The target is N-(5'-phosphoribosyl)anthranilate isomerase from Myxococcota.

Target sequence: MNRPPPALHVKICGFTRVDDVEAAVSAGADMIGLNFVSGSPRRIDVTLARALVSAARGRVEIVGVVADLDPARVAELVAEVGLDRVQLHGDELPEVIDALGPRAFKALRIGGAEDVALAARYGGDLLLVDARVPGQQGGTGVRVDPALVVELARARRVLLAGGLGPDNVAEAVRVVRPWGVDVASGVESAPGIKDERKMRVFVSEARRAAQEAARTADGADEA

Starting minibinder sequence: VELSPDQERRVRHLLAIRKRLKRRRGEPDDDAPEVAAQVYAAAREVVARGEDFDDFIFSMLVALR

Predicted starting complex, target first:
Amino acid sequence: MNRPPPALHVKICGFTRVDDVEAAVSAGADMIGLNFVSGSPRRIDVTLARALVSAARGRVEIVGVVADLDPARVAELVAEVGLDRVQLHGDELPEVIDALGPRAFKALRIGGAEDVALAARYGGDLLLVDARVPGQQGGTGVRVDPALVVELARARRVLLAGGLGPDNVAEAVRVVRPWGVDVASGVESAPGIKDERKMRVFVSEARRAAQEAARTADGADEA
Amino acid sequence: VELSPDQERRVRHLLAIRKRLKRRRGEPDDDAPEVAAQVYAAAREVVARGEDFDDFIFSMLVALR
């Protein structure tokens, strides 16, 4: 029996430990992120990444996070680690996403209308939108004008990111109605160390809010 | 036999990525027309056989770097 697609996709990013991957799968995450970005406190090498993939294979979608990595090296990582998708989190040009195709999606910081215009240059059906204030951790982030993010979420699949955590994800889902949500530090006890309870609450709050939003959206007058 | 417009665009961008990489490295690109012809021929074979086009693009990115 085929499982219906989730009402909301949940990505948890920045794993460094096998036990945390197991906990994220148990909590109901749909996607996990493995970070290869130089300078990130969550960065891992190929050896650890393969161990995390082994724990997750067949249960969740496995996303590698890179920034400004040569496309050939991206392709090597996909094969070496066994990644399902790649999140391009640097200044990659639109033609890079176009060449890589449906396995790749761009992450963009959205701070104003010009960033929305930039987003239109990137192809593919999925876009990660980082709407947080830089340098903030956890659920304390200030989001950009919700109307800008709502506009994007209506036009394409948006994976909403930036300062999300258990305390604010339900509101973000109700307002933006994204295809999915992404969290890293908001469900951690330290950089790269996940908190199992925070992950469970994050997933349950996000899904509850999506189910509530779907019920209210059934009425045409409410849209 | 024929590539879709989307497949054609992806091959074009793959080749553009290779060209940009060679320029950045200061490497000659005298064989660019031959490489392009070979890549298009291989792409058409992948499509004709019903093979995974994404796997093709990724393998070519590695092979042509």

All structures here are computed, and the effects on binding are estimates drawn from them that no experiment has tested.

## Variant 1: positions 7 and 21

Mutating the binder's Gln7 to Glu and Leu21 to Gln, both in helix 1, is favored by the calculation. Position 7 makes no steady target contact with either side chain. Leu21 only grazes the target's Asp70, and Gln21 grazes both Asp70 and Pro71, while the binder's Arg24 loses its salt bridge to Asp70. An amide may suit this acidic neighbor better than a hydrocarbon does, but the contacts do not clearly explain the gain. The double mutant becomes the parent.

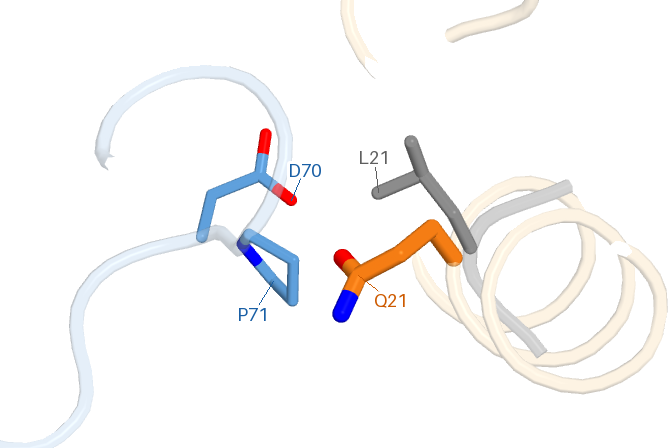
Leu21 to Gln beside the target's Asp70 and Pro71, with the old side chain gray, the new one orange and target residues blue. Each close-up shows one of several predicted models, with close polar atoms joined by dashes; a bond that most other predictions lack is treated as absent in the text.

## Variant 2: position 10

Arg10 to Gln, in helix 1, is predicted to be harmful. The arginine hydrogen bonds to the backbone of the target's Ala99 and Leu100 and packs against Ala99. The shorter glutamine keeps only the bond to Ala99, and the binder's Asp52 and Asp54 both lose touch with the target's Arg103. Arginine's reach and multiple donors probably suit this backbone at the end of a target helix. The parent is kept.

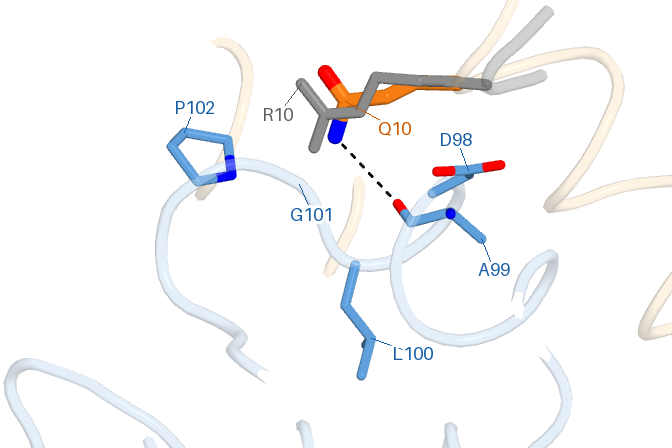
Arg10 to Gln, with target residues Asp98 through Pro102.

## Variant 3: positions 10 and 24

Combining Arg10 to Gln with Arg24 to Glu gives a variant far inferior to the parent by the score. Here Gln10 keeps both backbone hydrogen bonds and packs on the target's Gly101 instead of Ala99. Position 24, in helix 1, has no steady contact before or after, so the contacts do not account for so large a drop. Replacing positive charge with negative near an acidic surface may contribute. Both mutations are discarded.

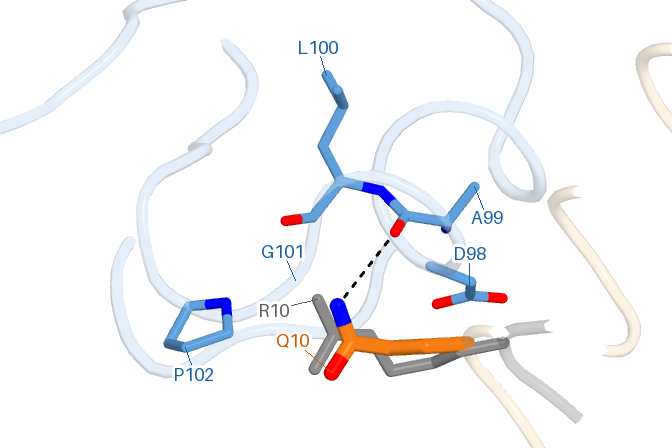
Arg10 to Gln, shown against the target's Ala99, Leu100 and Gly101.

## Variant 4: positions 51 and 54

Glu51 to Leu, in a binder loop, and Asp54 to Thr, in helix 3, are together predicted to be helpful. Position 51 makes no steady target contact either way. Asp54 packs against the target's Pro102 and Arg103, and Thr54 against Arg103 alone. The binder's Asp52 has no salt bridge to Arg103 in this model, but in helix 1, Arg9 now packs on the target's Asp98 and His13 hydrogen bonds to it. Shedding two negative charges may help against an acidic target, though neither mutation can be credited alone. Both pass into the new parent.

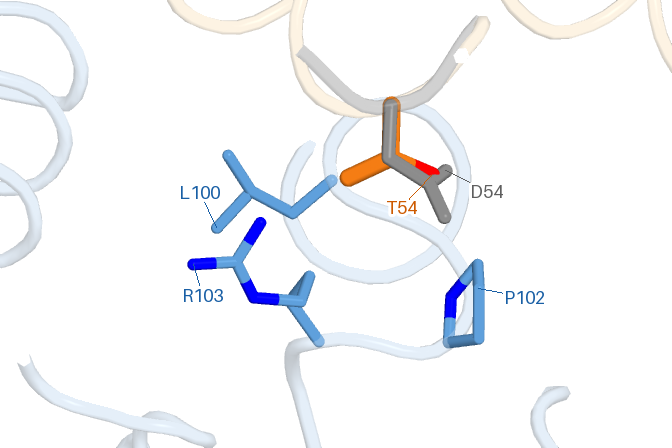
Asp54 to Thr, near the target's Leu100, Pro102 and Arg103.

## Variant 5: position 13

The calculation strongly favors His13 to Gly, in helix 1. Histidine packs against the target's Glu95, Asp98 and Ala99 and hydrogen bonds to Asp98, whereas glycine hardly reaches them. The binder's Ala16 and Ile17 now pack on Glu95, and Arg10 shifts its packing from Ala99 to Gly101. In helix 3, Asp55 loses its salt bridge to the target's Arg103, and Val62 loosens from Ala75.

Glycine usually destabilizes a helix, but removing the side chain here plausibly lets helix 1 sit closer to the target. A residue can make several contacts and still be in the way. This variant becomes the parent.

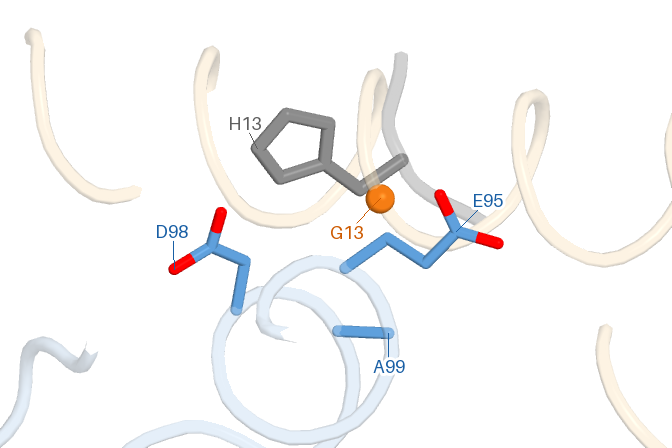
His13 to Gly, facing the target's Glu95, Asp98 and Ala99.

## Variant 6: positions 54 and 58

Thr54 to Gln with Phe58 to Lys, both in helix 3, is predicted to be very harmful. Phe58 lies across the target's Ala75, Val78, Leu100 and Arg103, while Lys58 reaches only Ala75 and Glu76. Gln54 gives up the threonine's contact with Arg103 and just brushes Leu100. The binder's Leu61 gains a contact with the target's Ala72. A flexible, charged chain is probably a poor cover for this largely nonpolar patch, though the two mutations are not separated. The parent stands.

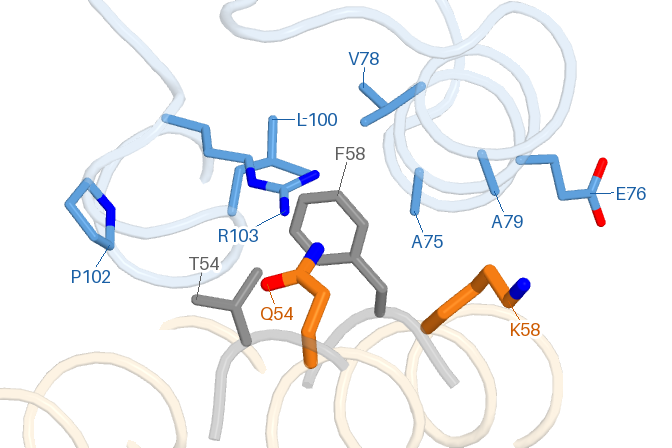
Phe58 to Lys and Thr54 to Gln, with target residues including Ala75, Glu76, Val78, Leu100 and Arg103.

## Variant 7: position 13

Gly13 to Glu is strongly disfavored by the calculation. The complex can no longer be modeled with confidence, so there are no new contacts to read. In the parent, Gly13 faces the target's Glu95, Asp98 and Ala99, where a glutamate would likely bring both crowding and charge repulsion. Glycine stays.

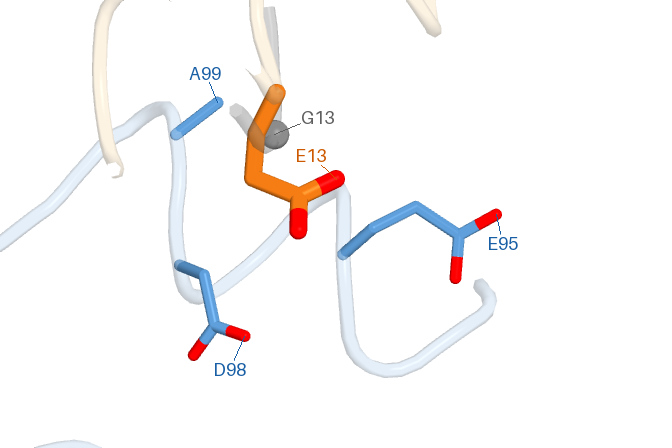
Gly13 to Glu, with the target's Glu95, Asp98 and Ala99.

## Variant 8: position 10

By the score, Arg10 to Ile is far inferior to the parent. Isoleucine packs against the target's Ala99 and Gly101, but its side chain cannot replace the arginine's hydrogen bonds to the backbone of Ala99 and Leu100. Nonpolar contact apparently does not make up for leaving those backbone groups without their partner. Arg10 is retained.

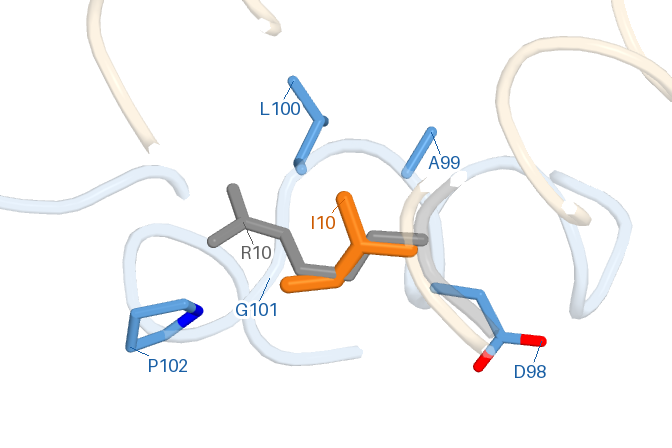
Arg10 to Ile, beside target residues Asp98 through Pro102.

## Variant 9: positions 13 and 16

Gly13 to Lys together with Ala16 to His, in helix 1, is predicted to do great harm. No reliable arrangement of the complex emerges. In the parent, both small residues face the target's Glu95, with Ala16 packed against it. Lysine would complement the local negative charge, so the result suggests a lack of room, although either mutation could be responsible. Neither is kept.

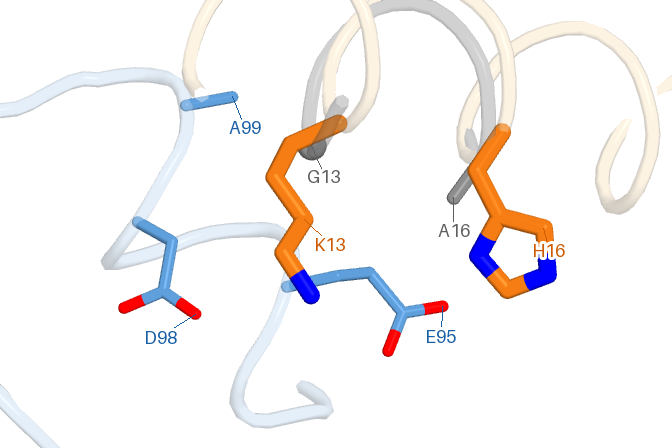
Gly13 to Lys and Ala16 to His, with the target's Glu95, Asp98 and Ala99.

## Variant 10: positions 9 and 65

The calculation heavily disfavors the pairing of Arg9 to Gln, in helix 1, with Arg65 to Trp, at the binder's C-terminus. Gln9 still packs on the target's Asp98 and adds a hydrogen bond to it. Trp65 keeps the contact with Ala72 and spreads onto Asp70 and Pro71, but forfeits the salt bridge to Glu76. The binder's Gln21 also loses the hydrogen bond it makes to Asp70 in the current parent. The lost polar pairings and positive charges probably outweigh the added packing, and the parent is unchanged.

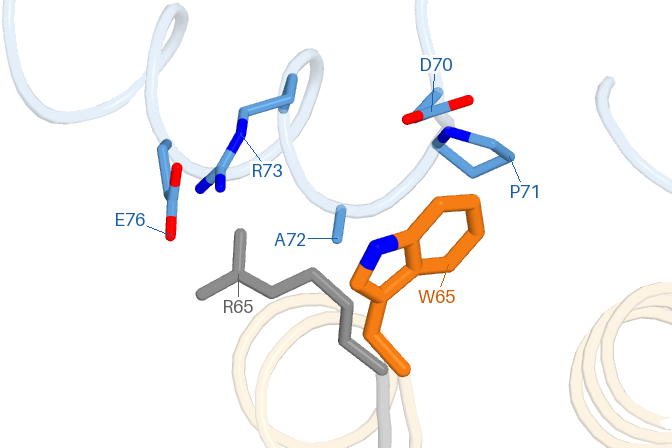
Arg65 to Trp, with the target's Asp70, Pro71, Ala72, Arg73 and Glu76.

## Variant 11: positions 10 and 16

Arg10 to Gln plus Ala16 to Ile is predicted to be harmless, with no clear gain. Gln10 hydrogen bonds to the backbone of the target's Ala99 but not Leu100, and packs on Ala99 and Gly101. Ile16 rests on Glu95 as the alanine does, and the binder's Asp55 regains its salt bridge to the target's Arg103. Position 16 can therefore take some bulk. Why Gln10 is tolerated here is unclear, since both the parent and the accompanying mutation differ from before. The pair is not adopted.

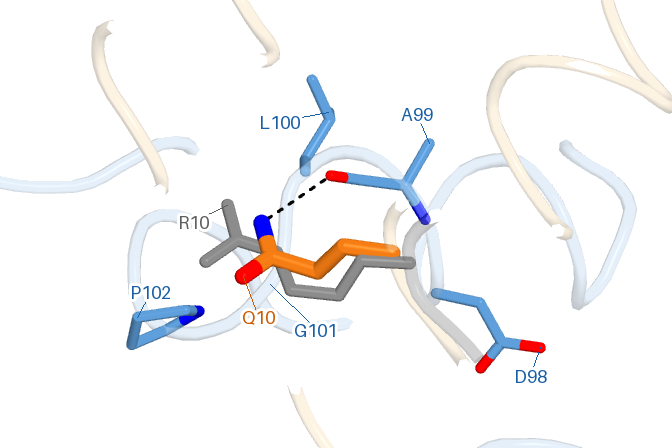
Arg10 to Gln, next to the target's Ala99, Leu100 and Gly101.

## Variant 12: position 62

Val62 to Ile, in helix 3, is about level with the parent by the score. Valine only skims the target's Ala72, Ala75 and Glu76, while the slightly longer isoleucine packs against the last two. The added contact seems to be worth little at this spot, and Val62 remains.

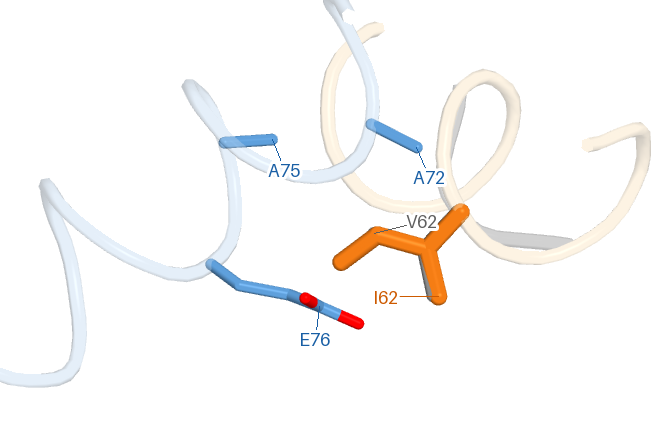
Val62 to Ile, near the target's Ala72, Ala75 and Glu76.

## Variant 13: positions 10 and 17

Changing Arg10 to Leu and Ile17 to Leu, in helix 1, is sharply disfavored by the calculation. The binder's placement becomes too uncertain to assign contacts. Leucine cannot supply Arg10's hydrogen bonds, and its different branching may disturb the fit that Ile17 has against the target's Pro71, Glu95 and Val96. Given the outcome with Ile10, the first change could be enough to explain the loss. The parent carries on.

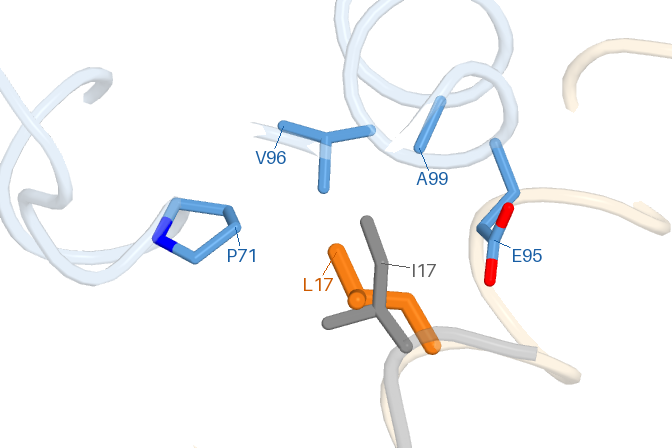
Ile17 to Leu, with the target's Pro71, Glu95, Val96 and Ala99.

## Variant 14: positions 23 and 57

The calculation is essentially indifferent to Arg23 to Ala, in helix 1, combined with Ile57 to Met, in helix 3. Position 23 has no steady target contact in either form. Met57 packs on the target's Ala99, which isoleucine scarcely reaches. Meanwhile the binder's Arg10 loses its hydrogen bond to Ala99 and gains packing on Asp98. These changes may cancel out, and neither mutation is carried forward.

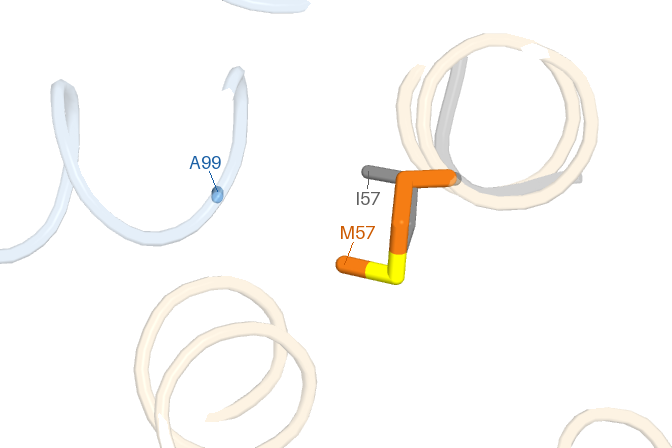
Ile57 to Met, beside the target's Ala99.

## Variant 15: position 58

Phe58 to Val is predicted to be highly harmful. Valine keeps the contact with the target's Ala75 but falls short of Val78, Leu100 and Arg103. The binder's Leu61 picks up the target's Ala72, and Gln21 loses its hydrogen bond to Asp70. Since valine is also nonpolar, this single mutation suggests that the site needs the size and flat face of a ring. Phe58 stays.

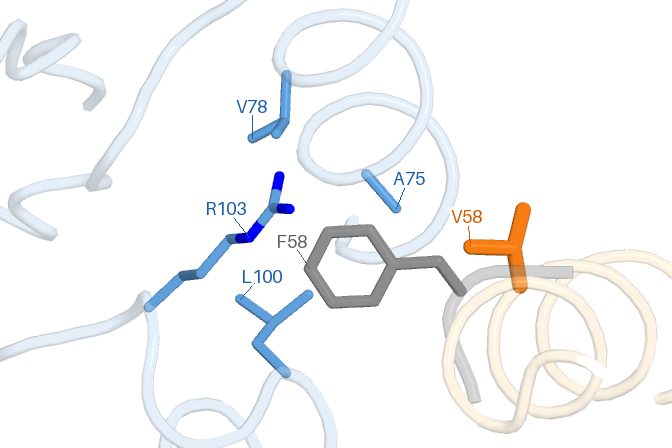
Phe58 to Val, with the target's Ala75, Val78, Leu100 and Arg103.

## Variant 16: positions 14 and 58

Leu14 to Met, in helix 1, with Phe58 to Tyr is neither superior nor inferior by the score. Position 14 makes only glancing contact with the target's Ala99 in both forms. Tyr58 preserves the packing on Ala75, Val78, Leu100 and Arg103, and its hydroxyl adds a hydrogen bond to the Leu100 backbone. The ring appears to be what matters, as the extra bond brings no evident benefit in this pair. The parent is retained.

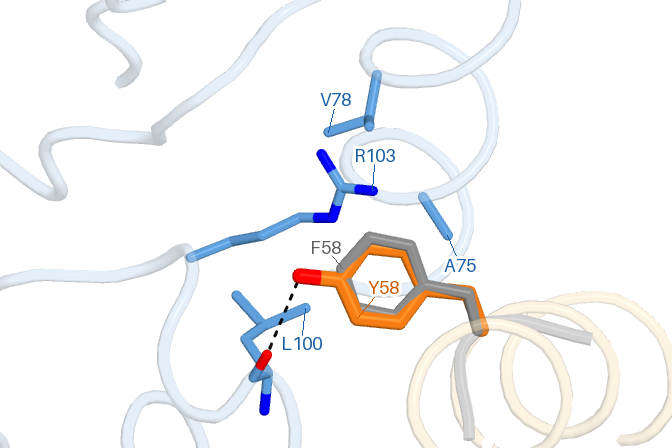
Phe58 to Tyr, against the target's Ala75, Val78, Leu100 and Arg103.

## Variant 17: positions 13 and 65

With Gly13 to Glu and Arg65 to Gly, the variant is far inferior by the score. The model gives no trustworthy position for the binder. Glycine cannot provide Arg65's salt bridge to the target's Glu76, but Glu13 has the same outcome by itself, so little can be inferred about position 65. Both mutations are dropped.

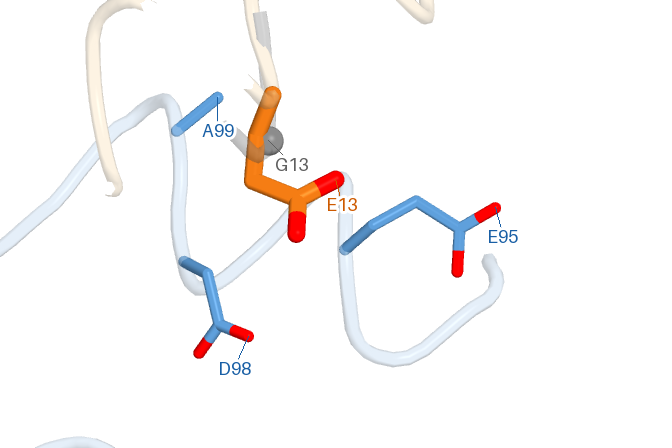
Gly13 to Glu, opposite the target's Glu95, Asp98 and Ala99.

## The resulting design

The best design overall is variant 5, which carries Gln7 to Glu, His13 to Gly, Leu21 to Gln, Glu51 to Leu and Asp54 to Thr. It is far superior to the starting design by the score, and its interface is predicted with confidence.

Final sequence: VELSPDEERRVRGLLAIRKRQKRRRGEPDDDAPEVAAQVYAAAREVVARGLDFTDFIFSMLVALR

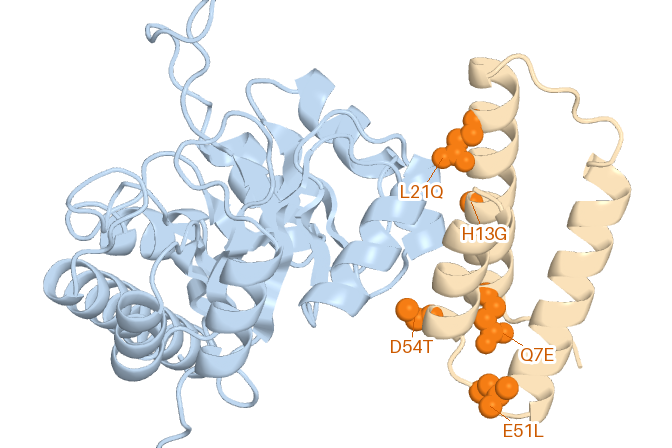
The final complex, with the target pale blue, the binder pale orange and side chains that differ from the start as orange spheres.

## What the target wants

The predictions favor an aromatic ring, Phe or Tyr, at binder position 58 to cover the target's Ala75, Val78, Leu100 and Arg103. They favor glycine at position 13, opposite Glu95, Asp98 and Ala99. At position 10 they favor a hydrogen bond donor for the backbone of Ala99 and Leu100, with Arg the dependable choice and Gln tolerated in only one combination.

The supporting positions are less well tested individually. The binder's Ile17 and Leu61 provide nonpolar packing on the target's Pro71, Ala16 rests on Glu95, and Thr54 rests on Arg103. Positive or polar side chains meet the target's acids: Arg9 at Asp98, Arg20 at Glu95, Gln21 at Asp70 and Arg65 at Glu76.

The calculations argue against bulky or acidic residues at position 13, purely nonpolar ones at 10, and small or charged ones at 58. Extra packing at positions 16, 57 and 62 brings no predicted gain in the variants tried.